# Substitutions in a nanobody against a ferroxidase from Alphaproteobacteria

Target ferroxidase: MSLDESQFHEIADTFLDELFDHLDEQIGDRADVDMEDGILNVELDAGGTYIINKHAPNKQIWLASPKSGASHYEYKDERWIGTRDGADLQNRLAEELNVTLS

Starting nanobody, numbered sequentially along the chain: QVQLQESGGGSVQAGGSLKLSCAASGRVSSILDMGWFRQAPGQDREFVATIMWGDRTVYADSVKGRFTISRDNAKNTGYLQMNSLKPEDTAVYYCAAYILLEGEEEEYSDYWGQGTQVTVSS

Folding the sequences together gives this model.
């Protein structure tokens, strides 16, 4: 099922807001978790910065990770799935940041 | 169709330097990001470095301070300068890129190179 632009923004913004809340709650004592202009930034106290944002033209969420680099996710079956490797975005973040998400 | 071709691999003594190149050819409108991964025998593929939109760079901890990623958008080519090489850097290095294809519609695709061998002897 393809999304129109309005649906994409609604689904992606909801996802990023919830992700922000969960990360801030779980790792806020070891990272600076910030949302600015729709961009989620996670600066780890131990070093390293994650950036997660929307890319509206192709209806994706883009991740920059200090552990796995750049990756790009599209919405499929109520999940954000990597275009390169089929990885679930939440599972990747949970593993890399050692948190429980969803 | 896009192809990524790595070059610049080879053998070097520990402490030495190498510069890898990754040239993209074919229907390339622009390269959104380009990165390097490496795989040693019997190991999982490992992230090395990436250069992203706005020329932001991210490095794996194991190479930070020793490796520098860059690119020349006019040549559709990325580079990995590897200094202070160690035997543990021995691996096949793969280029990966996320590319906006030439065409009337915005089409993005992921591409991998075939790899170039880097061998660092003690």
């Amino acid at each position: 099922m393809s999304l129109d632009e309005s649906q994409f923004h609604e689904i992606a913004d909801t996802f990023l807001d919830e992700l922000f809340d969960h990360l801030d709650e779980q790792i806020g004592d070891r990272a600076d978790v910030d949302m600015e202009d729709g961009i989620l930034n996670v600066e780890l106290d131990a070093g390293g910065t994650y950036i997660i944002n929307k890319h509206a033209p192709n209806k994706q969420i883009w991740l920059a990770s200090p552990k796995s680099g750049a990756s790009h996710y599209e919405y499929k079956d109520e999940r954000w799935i990597g275009t390169r490797d089929g990885a679930d975005l939440q599972n990747r973040l949970a593993e890399e940041l050692n948190v429980t998400l969803s | 169709q896009v192809q990524l071709q790595e070059s610049g691999g080879g053998s070097v003594q520990a402490g030495g330097s190498l510069k890898l190149s990754c040239a993209a050819s074919g229907r390339v409108s622009s390269i959104l990001d380009m990165g390097w991964f490496r795989q040693a025998p019997g190991q999982d593929r490992e992230f090395v470095a990436t250069i992203m939109w706005g020329d932001r760079t991210v490095y794996a901890d194991s190479v930070k301070g020793r490796f520098t990623i860059s690119r020349d958008n006019a040549k559709n080519t990325g580079y990995l300068q590897m200094n202070s090489l160690k035997p543990e850097d021995t691996a096949v290095y793969y280029c990966a890129a996320y590319i906006l294809l030439e065409g009337e519609e915005e089409e993005y695709s992921d591409y991998w190179g075939q790899g170039t061998q880097v061998t660092v002897s003690s």

All structures and changes in binding described here were predicted by computer, and none was measured at the bench.

## V58A

The calculation strongly disfavored V58A relative to the starting nanobody, which served as the first template. Val58, in the binder's CDR2, had packed against Pro66 in a target loop. Alanine offers less nonpolar surface, which may explain why the mutant could not be placed reliably.

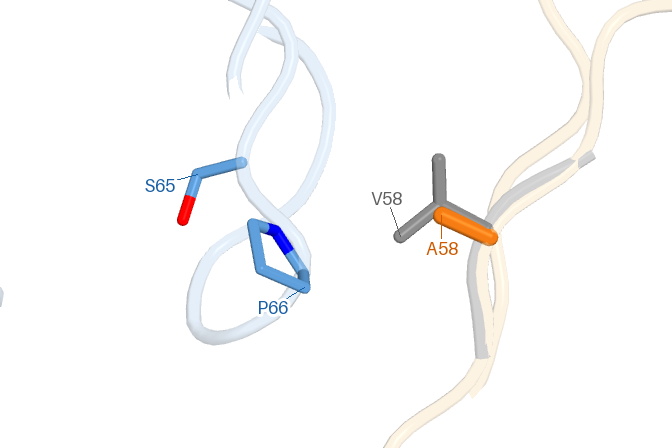
V58A overlaid on the template's pose near target Ser65 and Pro66, with the old side chain gray, the new one orange and target residues blue. In every panel, a dashed line is a polar contact in that particular model; some don't hold up in repeat predictions, and the text doesn't count them.

## T50R and Y108S

This pair was also heavily disfavored, and no dependable pose emerged. The binder's Thr50 (CDR2) had only grazed target Ala70, while its Tyr108 (CDR3) had rested on target Asn58. Crowding by the long arginine or loss of the aromatic ring could have been responsible.

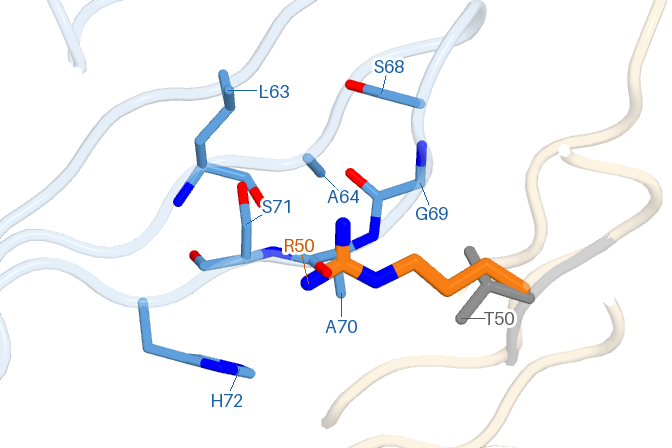
T50R overlaid on the template's pose near target Ala64, Gly69, Ala70 and His72.

## L32M and R56F

The calculation favored L32M with R56F, and this mutant became the template. In CDR1, Met32 packed against target Trp62, as leucine had. In CDR2, Phe56 took over arginine's contact with target Ile51. Flexible methionine and uncharged phenylalanine plausibly suited these hydrophobic strand residues, but the mutant could not separate their contributions.

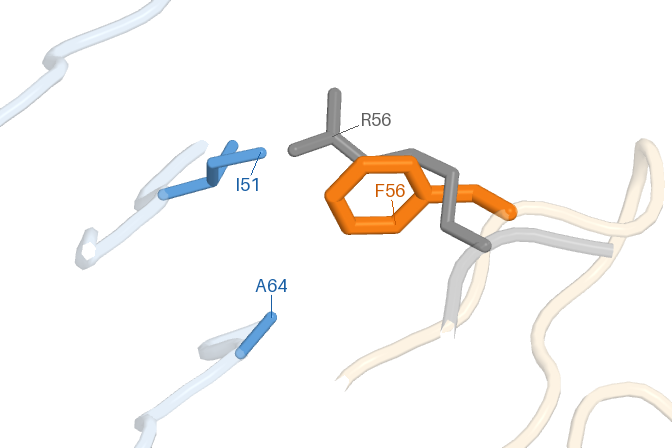
R56F beside target Ile51 and Ala64.

## D33K and Y98W

Together, D33K and Y98W were strongly disfavored, leaving the binding mode uncertain. The binder's Asp33 (CDR1) had packed on target Ala70 and hydrogen-bonded to target His72. Its Tyr98 (CDR3) had hydrogen-bonded to target Gln60 while lying against Trp62 and His72. Lysine reversed a charge, and tryptophan replaced the phenol with a larger ring system; either could have upset this cluster.

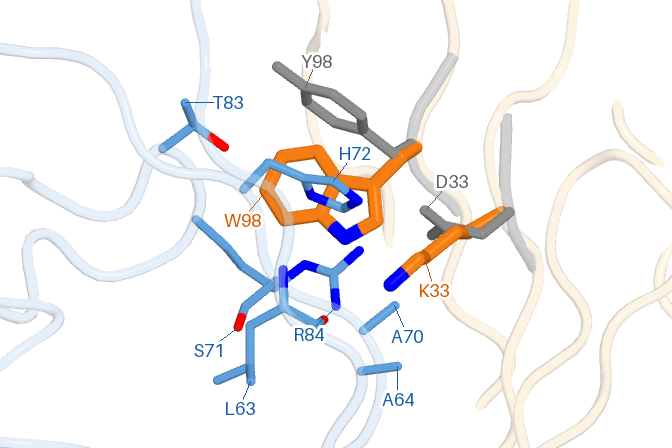
Y98W and D33K overlaid on the template's pose near target Ala70, His72 and Arg84.

## D33I, V58M, Y98L and D110E

The fourfold mutant was disfavored by a wide margin and gave no trustworthy pose. Isoleucine and leucine could not supply the side-chain hydrogen bonds of binder Asp33 and Tyr98, and methionine reshaped the residue facing target Pro66. Glutamate lengthened Asp110 (CDR3), which had hydrogen-bonded to target Thr83 and the Arg84 backbone and formed a salt bridge with Arg84. No single cause could be assigned.

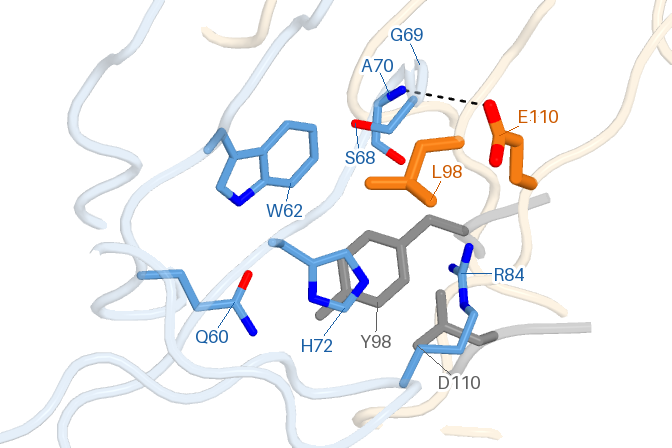
Y98L and D110E with target Gln60, Trp62, His72 and Arg84.

## V58W

V58W was strongly disfavored. Tryptophan packed on target Ala64 instead of Pro66, while the binder's Met52 lost Ala64 and its Phe56 lost target Ile51. The bulky indole apparently made its contact at the expense of its CDR2 neighbors.

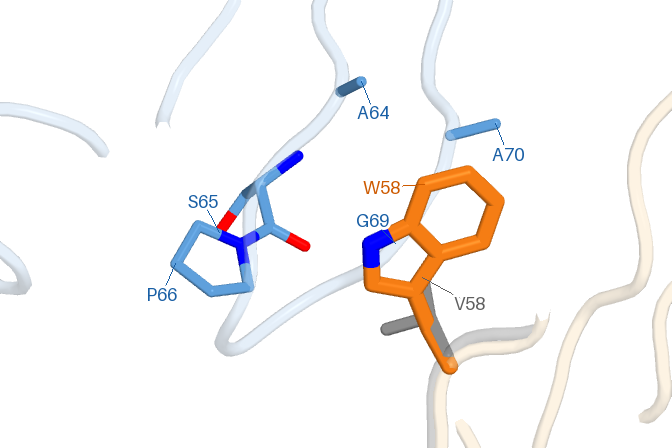
V58W near target Ala64, Ser65 and Pro66, with the template laid onto the mutant's pose.

## D33S, A97N, Y98F and D110N

The calculation weighed heavily against this combination. In the binder, Ser33 kept the hydrogen bond to target His72, but Phe98 retained only its packing on that histidine. Neutral Asn110 still touched target Arg84, without the salt bridge or hydrogen bonds, and Asn97 made no lasting contact. New CDR2 packing on target Trp62, His55 and Ile39 apparently did not repay the polar losses.

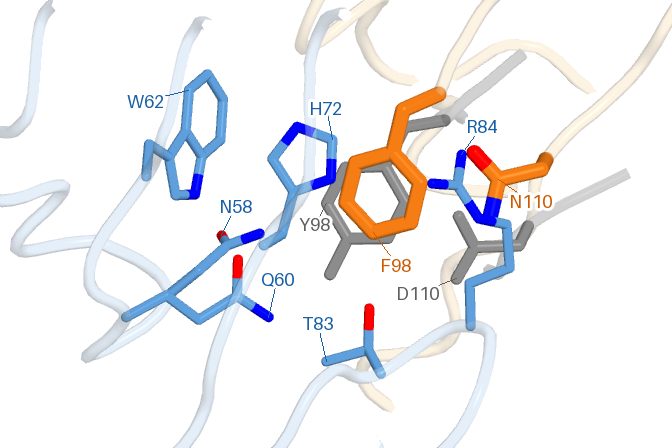
Y98F and D110N with target Gln60, His72, Thr83 and Arg84.

## S30R, M32L, D33N and E106G

These four substitutions were sharply disfavored, although binder Leu32 still packed on target Trp62 and Asn33 still bonded to target His72. Neither Arg30 nor Gly106 held a contact. Position 33 lost its packing on target Ala70, and the binder's Tyr108, Asp110 and Trp112 lost contacts with target His55, Thr83 and Arg84, respectively. Alongside some new CDR2 packing, this suggested a shifted interface.

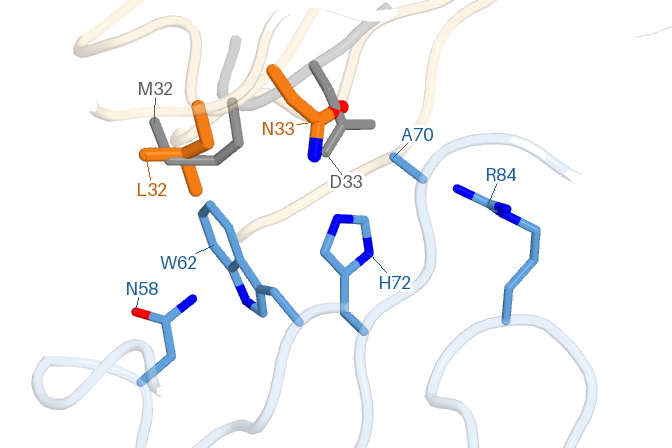
D33N and M32L with target Trp62, Ala70 and His72.

## T50I, A96S, Y98L and D110E

This set was strongly disfavored, and its pose remained unresolved. Binder Thr50 and Ala96 had barely reached the target, whereas Tyr98 and Asp110 had made extensive polar contacts. Losing the phenol and lengthening the acid were therefore plausible causes, though neither was isolated.

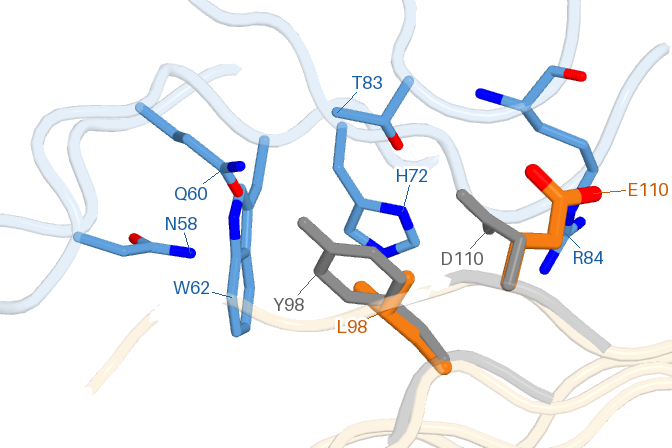
Y98L and D110E overlaid on the template's pose near target Gln60, His72, Thr83 and Arg84.

## V58A with Met32 and Phe56 present

On the current template, V58A was again strongly disfavored. Alanine lost target Pro66 and merely brushed Thr49 and Ala64, and the binder's framework residue Phe47 lost target Lys67. A methyl group seemed too small to fill this site.

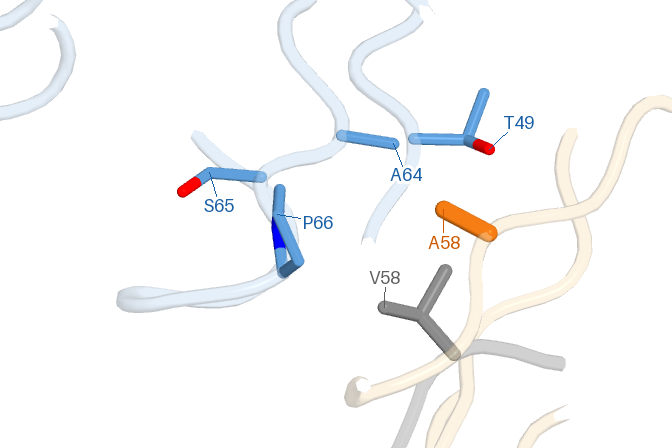
V58A near target Thr49, Ala64, Ser65 and Pro66.

## M32V, D33E, Y59F and Y98F

The calculation greatly disfavored this mutant, despite its conservative appearance. Binder Val32 still met target Trp62, and Phe59, like the tyrosine before it, only grazed target Pro66. Glu33 formed a salt bridge with target Arg84 but gave up the hydrogen bond to His72. Phe98 kept its ring contacts but had no hydroxyl for target Gln60. The two missing hydrogen bonds may have outweighed the new charge pair.

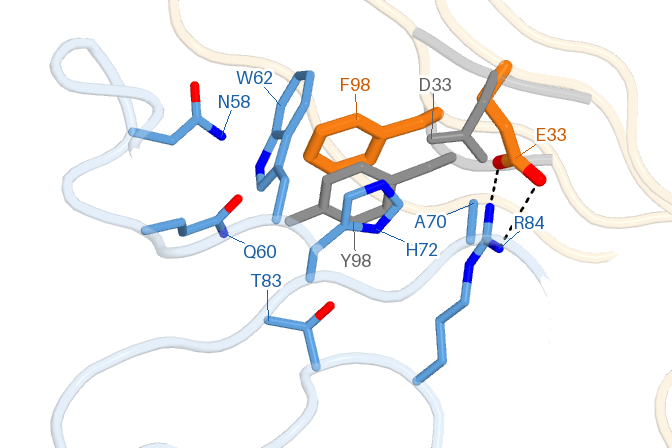
Y98F and D33E with target Gln60, Trp62, His72 and Arg84.

## V58L

V58L was favored and was carried forward as the new template. Where valine had packed on target Pro66, leucine reached the strand residues Ala64, Ser65 and Gly69. Their small size probably left room for a somewhat longer aliphatic side chain, which covered more surface than alanine without the bulk of tryptophan.

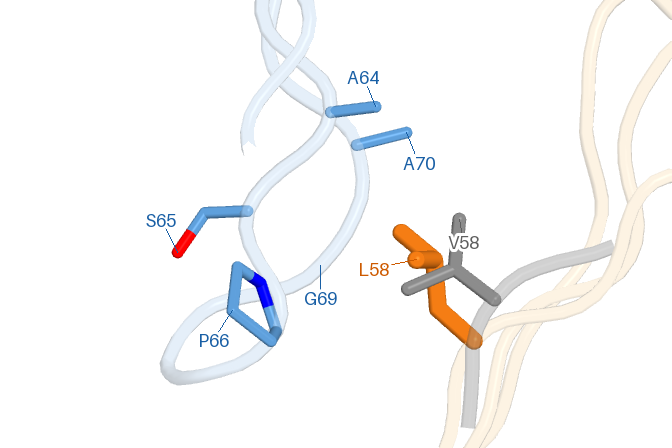
V58L near target Ala64, Ser65, Pro66 and Gly69.

## D33L, Y59R, Y108A and D110E

This combination was heavily disfavored, with no credible pose. In the template, binder Asp33 and Asp110 both formed salt bridges with target Arg84; the substitutions removed one carboxylate and extended the other. Ala108 lacked the ring that had packed on target His55 and Asn58, and Arg59 added a charge near target Pro66. Any of these could have contributed.

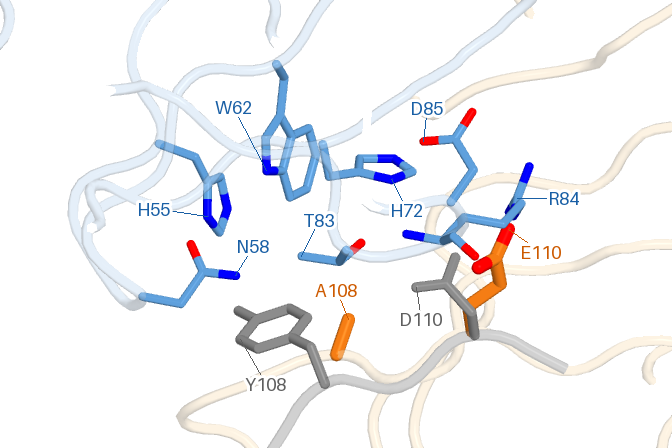
D110E and Y108A overlaid on the template's pose near target His55, Asn58, Thr83 and Arg84.

## W53L, E104D, E105D and E106G

The calculation favored these substitutions, and all four entered the template. The contacts did not explain the gain. In CDR2, Leu53 gave up tryptophan's packing on target Trp62. In CDR3, positions 104 and 105 made no stable contact before or after, and Gly106 lost a marginal one with target Pro57. An effect on loop shape or charge was possible but untested.

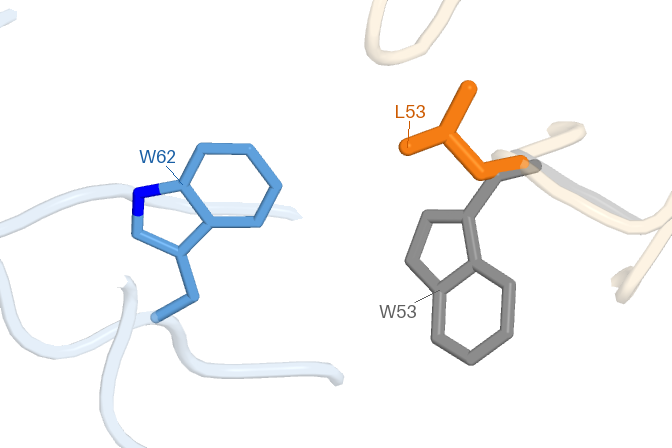
W53L near target Trp62.

## D33H

D33H was strongly disfavored. Histidine preserved the packing on target Ala70 and the hydrogen bond to His72, but lost the salt bridge to Arg84. Binder Asp110 also lost its packing on target Thr83 and its bond to the Arg84 backbone. Hydrogen bonding alone thus seemed insufficient at position 33, where a compact acid could serve two partners.

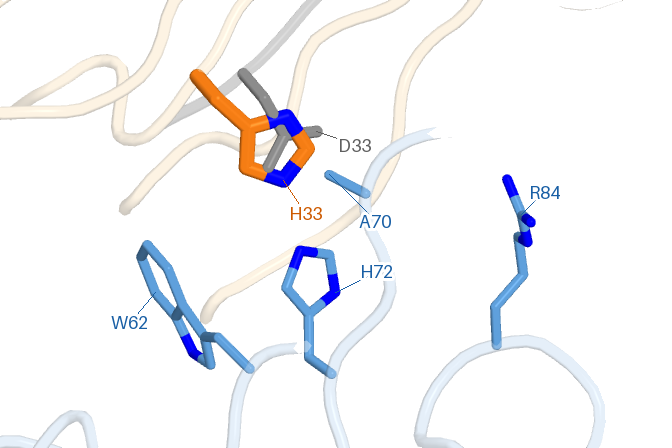
D33H with target Ala70, His72 and Arg84.

## M32L

Restoring leucine with M32L was disfavored by a large margin. It still packed on target Trp62, but binder Tyr98 lost that tryptophan and Tyr108 lost target His55. Unbranched methionine may have let these rings settle better. Because it changed alone, position 32 clearly mattered to the prediction in this template.

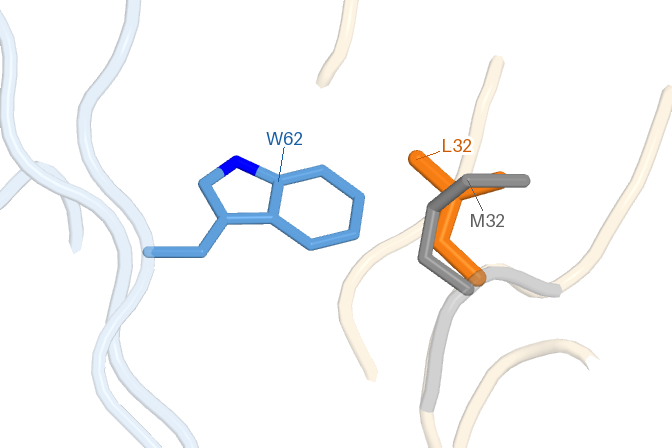
M32L beside target Trp62.

## D110Q

The calculation strongly disfavored D110Q. Glutamine lost all of aspartate's contacts with target Thr83 and Arg84 and only skimmed His72. Binder Asp33 lost its salt bridge to Arg84 as well, suggesting that the short, charged Asp110 had helped position the arginine for both acids.

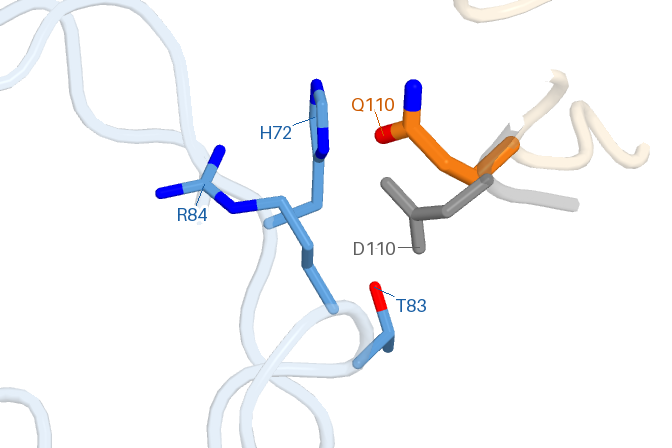
D110Q with target His72, Thr83 and Arg84.

## The final design

The best design carried L32M, W53L, R56F, V58L, E104D, E105D and E106G. It was strongly favored over the starting nanobody, and its interface was predicted with confidence.

Final nanobody: QVQLQESGGGSVQAGGSLKLSCAASGRVSSIMDMGWFRQAPGQDREFVATIMLGDFTLYADSVKGRFTISRDNAKNTGYLQMNSLKPEDTAVYYCAAYILLEGDDGEYSDYWGQGTQVTVSS

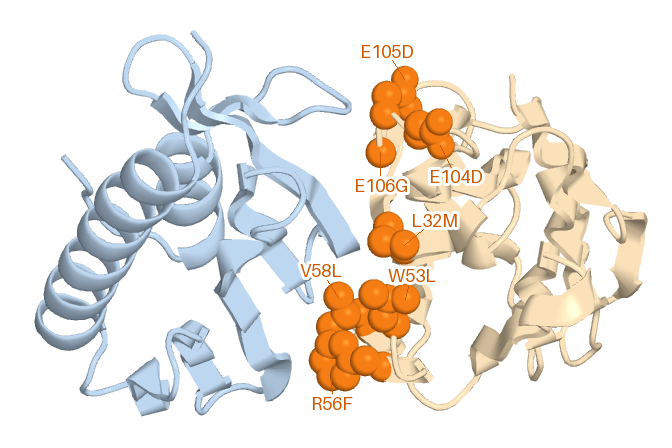
The final complex, with the target pale blue, the binder pale orange and side chains that differ from the start as orange spheres.

## What the target wants from a binder

The predictions favored short acids at binder positions 33 and 110. Both paired with target Arg84, while Asp33 also bonded to target His72 and Asp110 to target Thr83. Every mutant that altered either was disfavored, although only D33H and D110Q were tested alone. Tyrosine at binder position 98 combined a hydroxyl for target Gln60 with a ring for Trp62 and His72, and Tyr108 covered target His55 and Asn58. Evidence for both tyrosines came only from combined substitutions.

On the target's strands, the calculation favored well-fitted nonpolar side chains: Met32 against target Trp62, Leu58 against target Ala64 and Gly69, and, less certainly, Phe56 against target Ile51. The binder's Phe47, Met52 and Trp112 added packing but were never varied, whereas Trp53 was dispensable in the combination tested. The predictions argued against shrinking or greatly enlarging residue 58, returning residue 32 to leucine, and trading the polar network around target His72 and Arg84 for extra packing.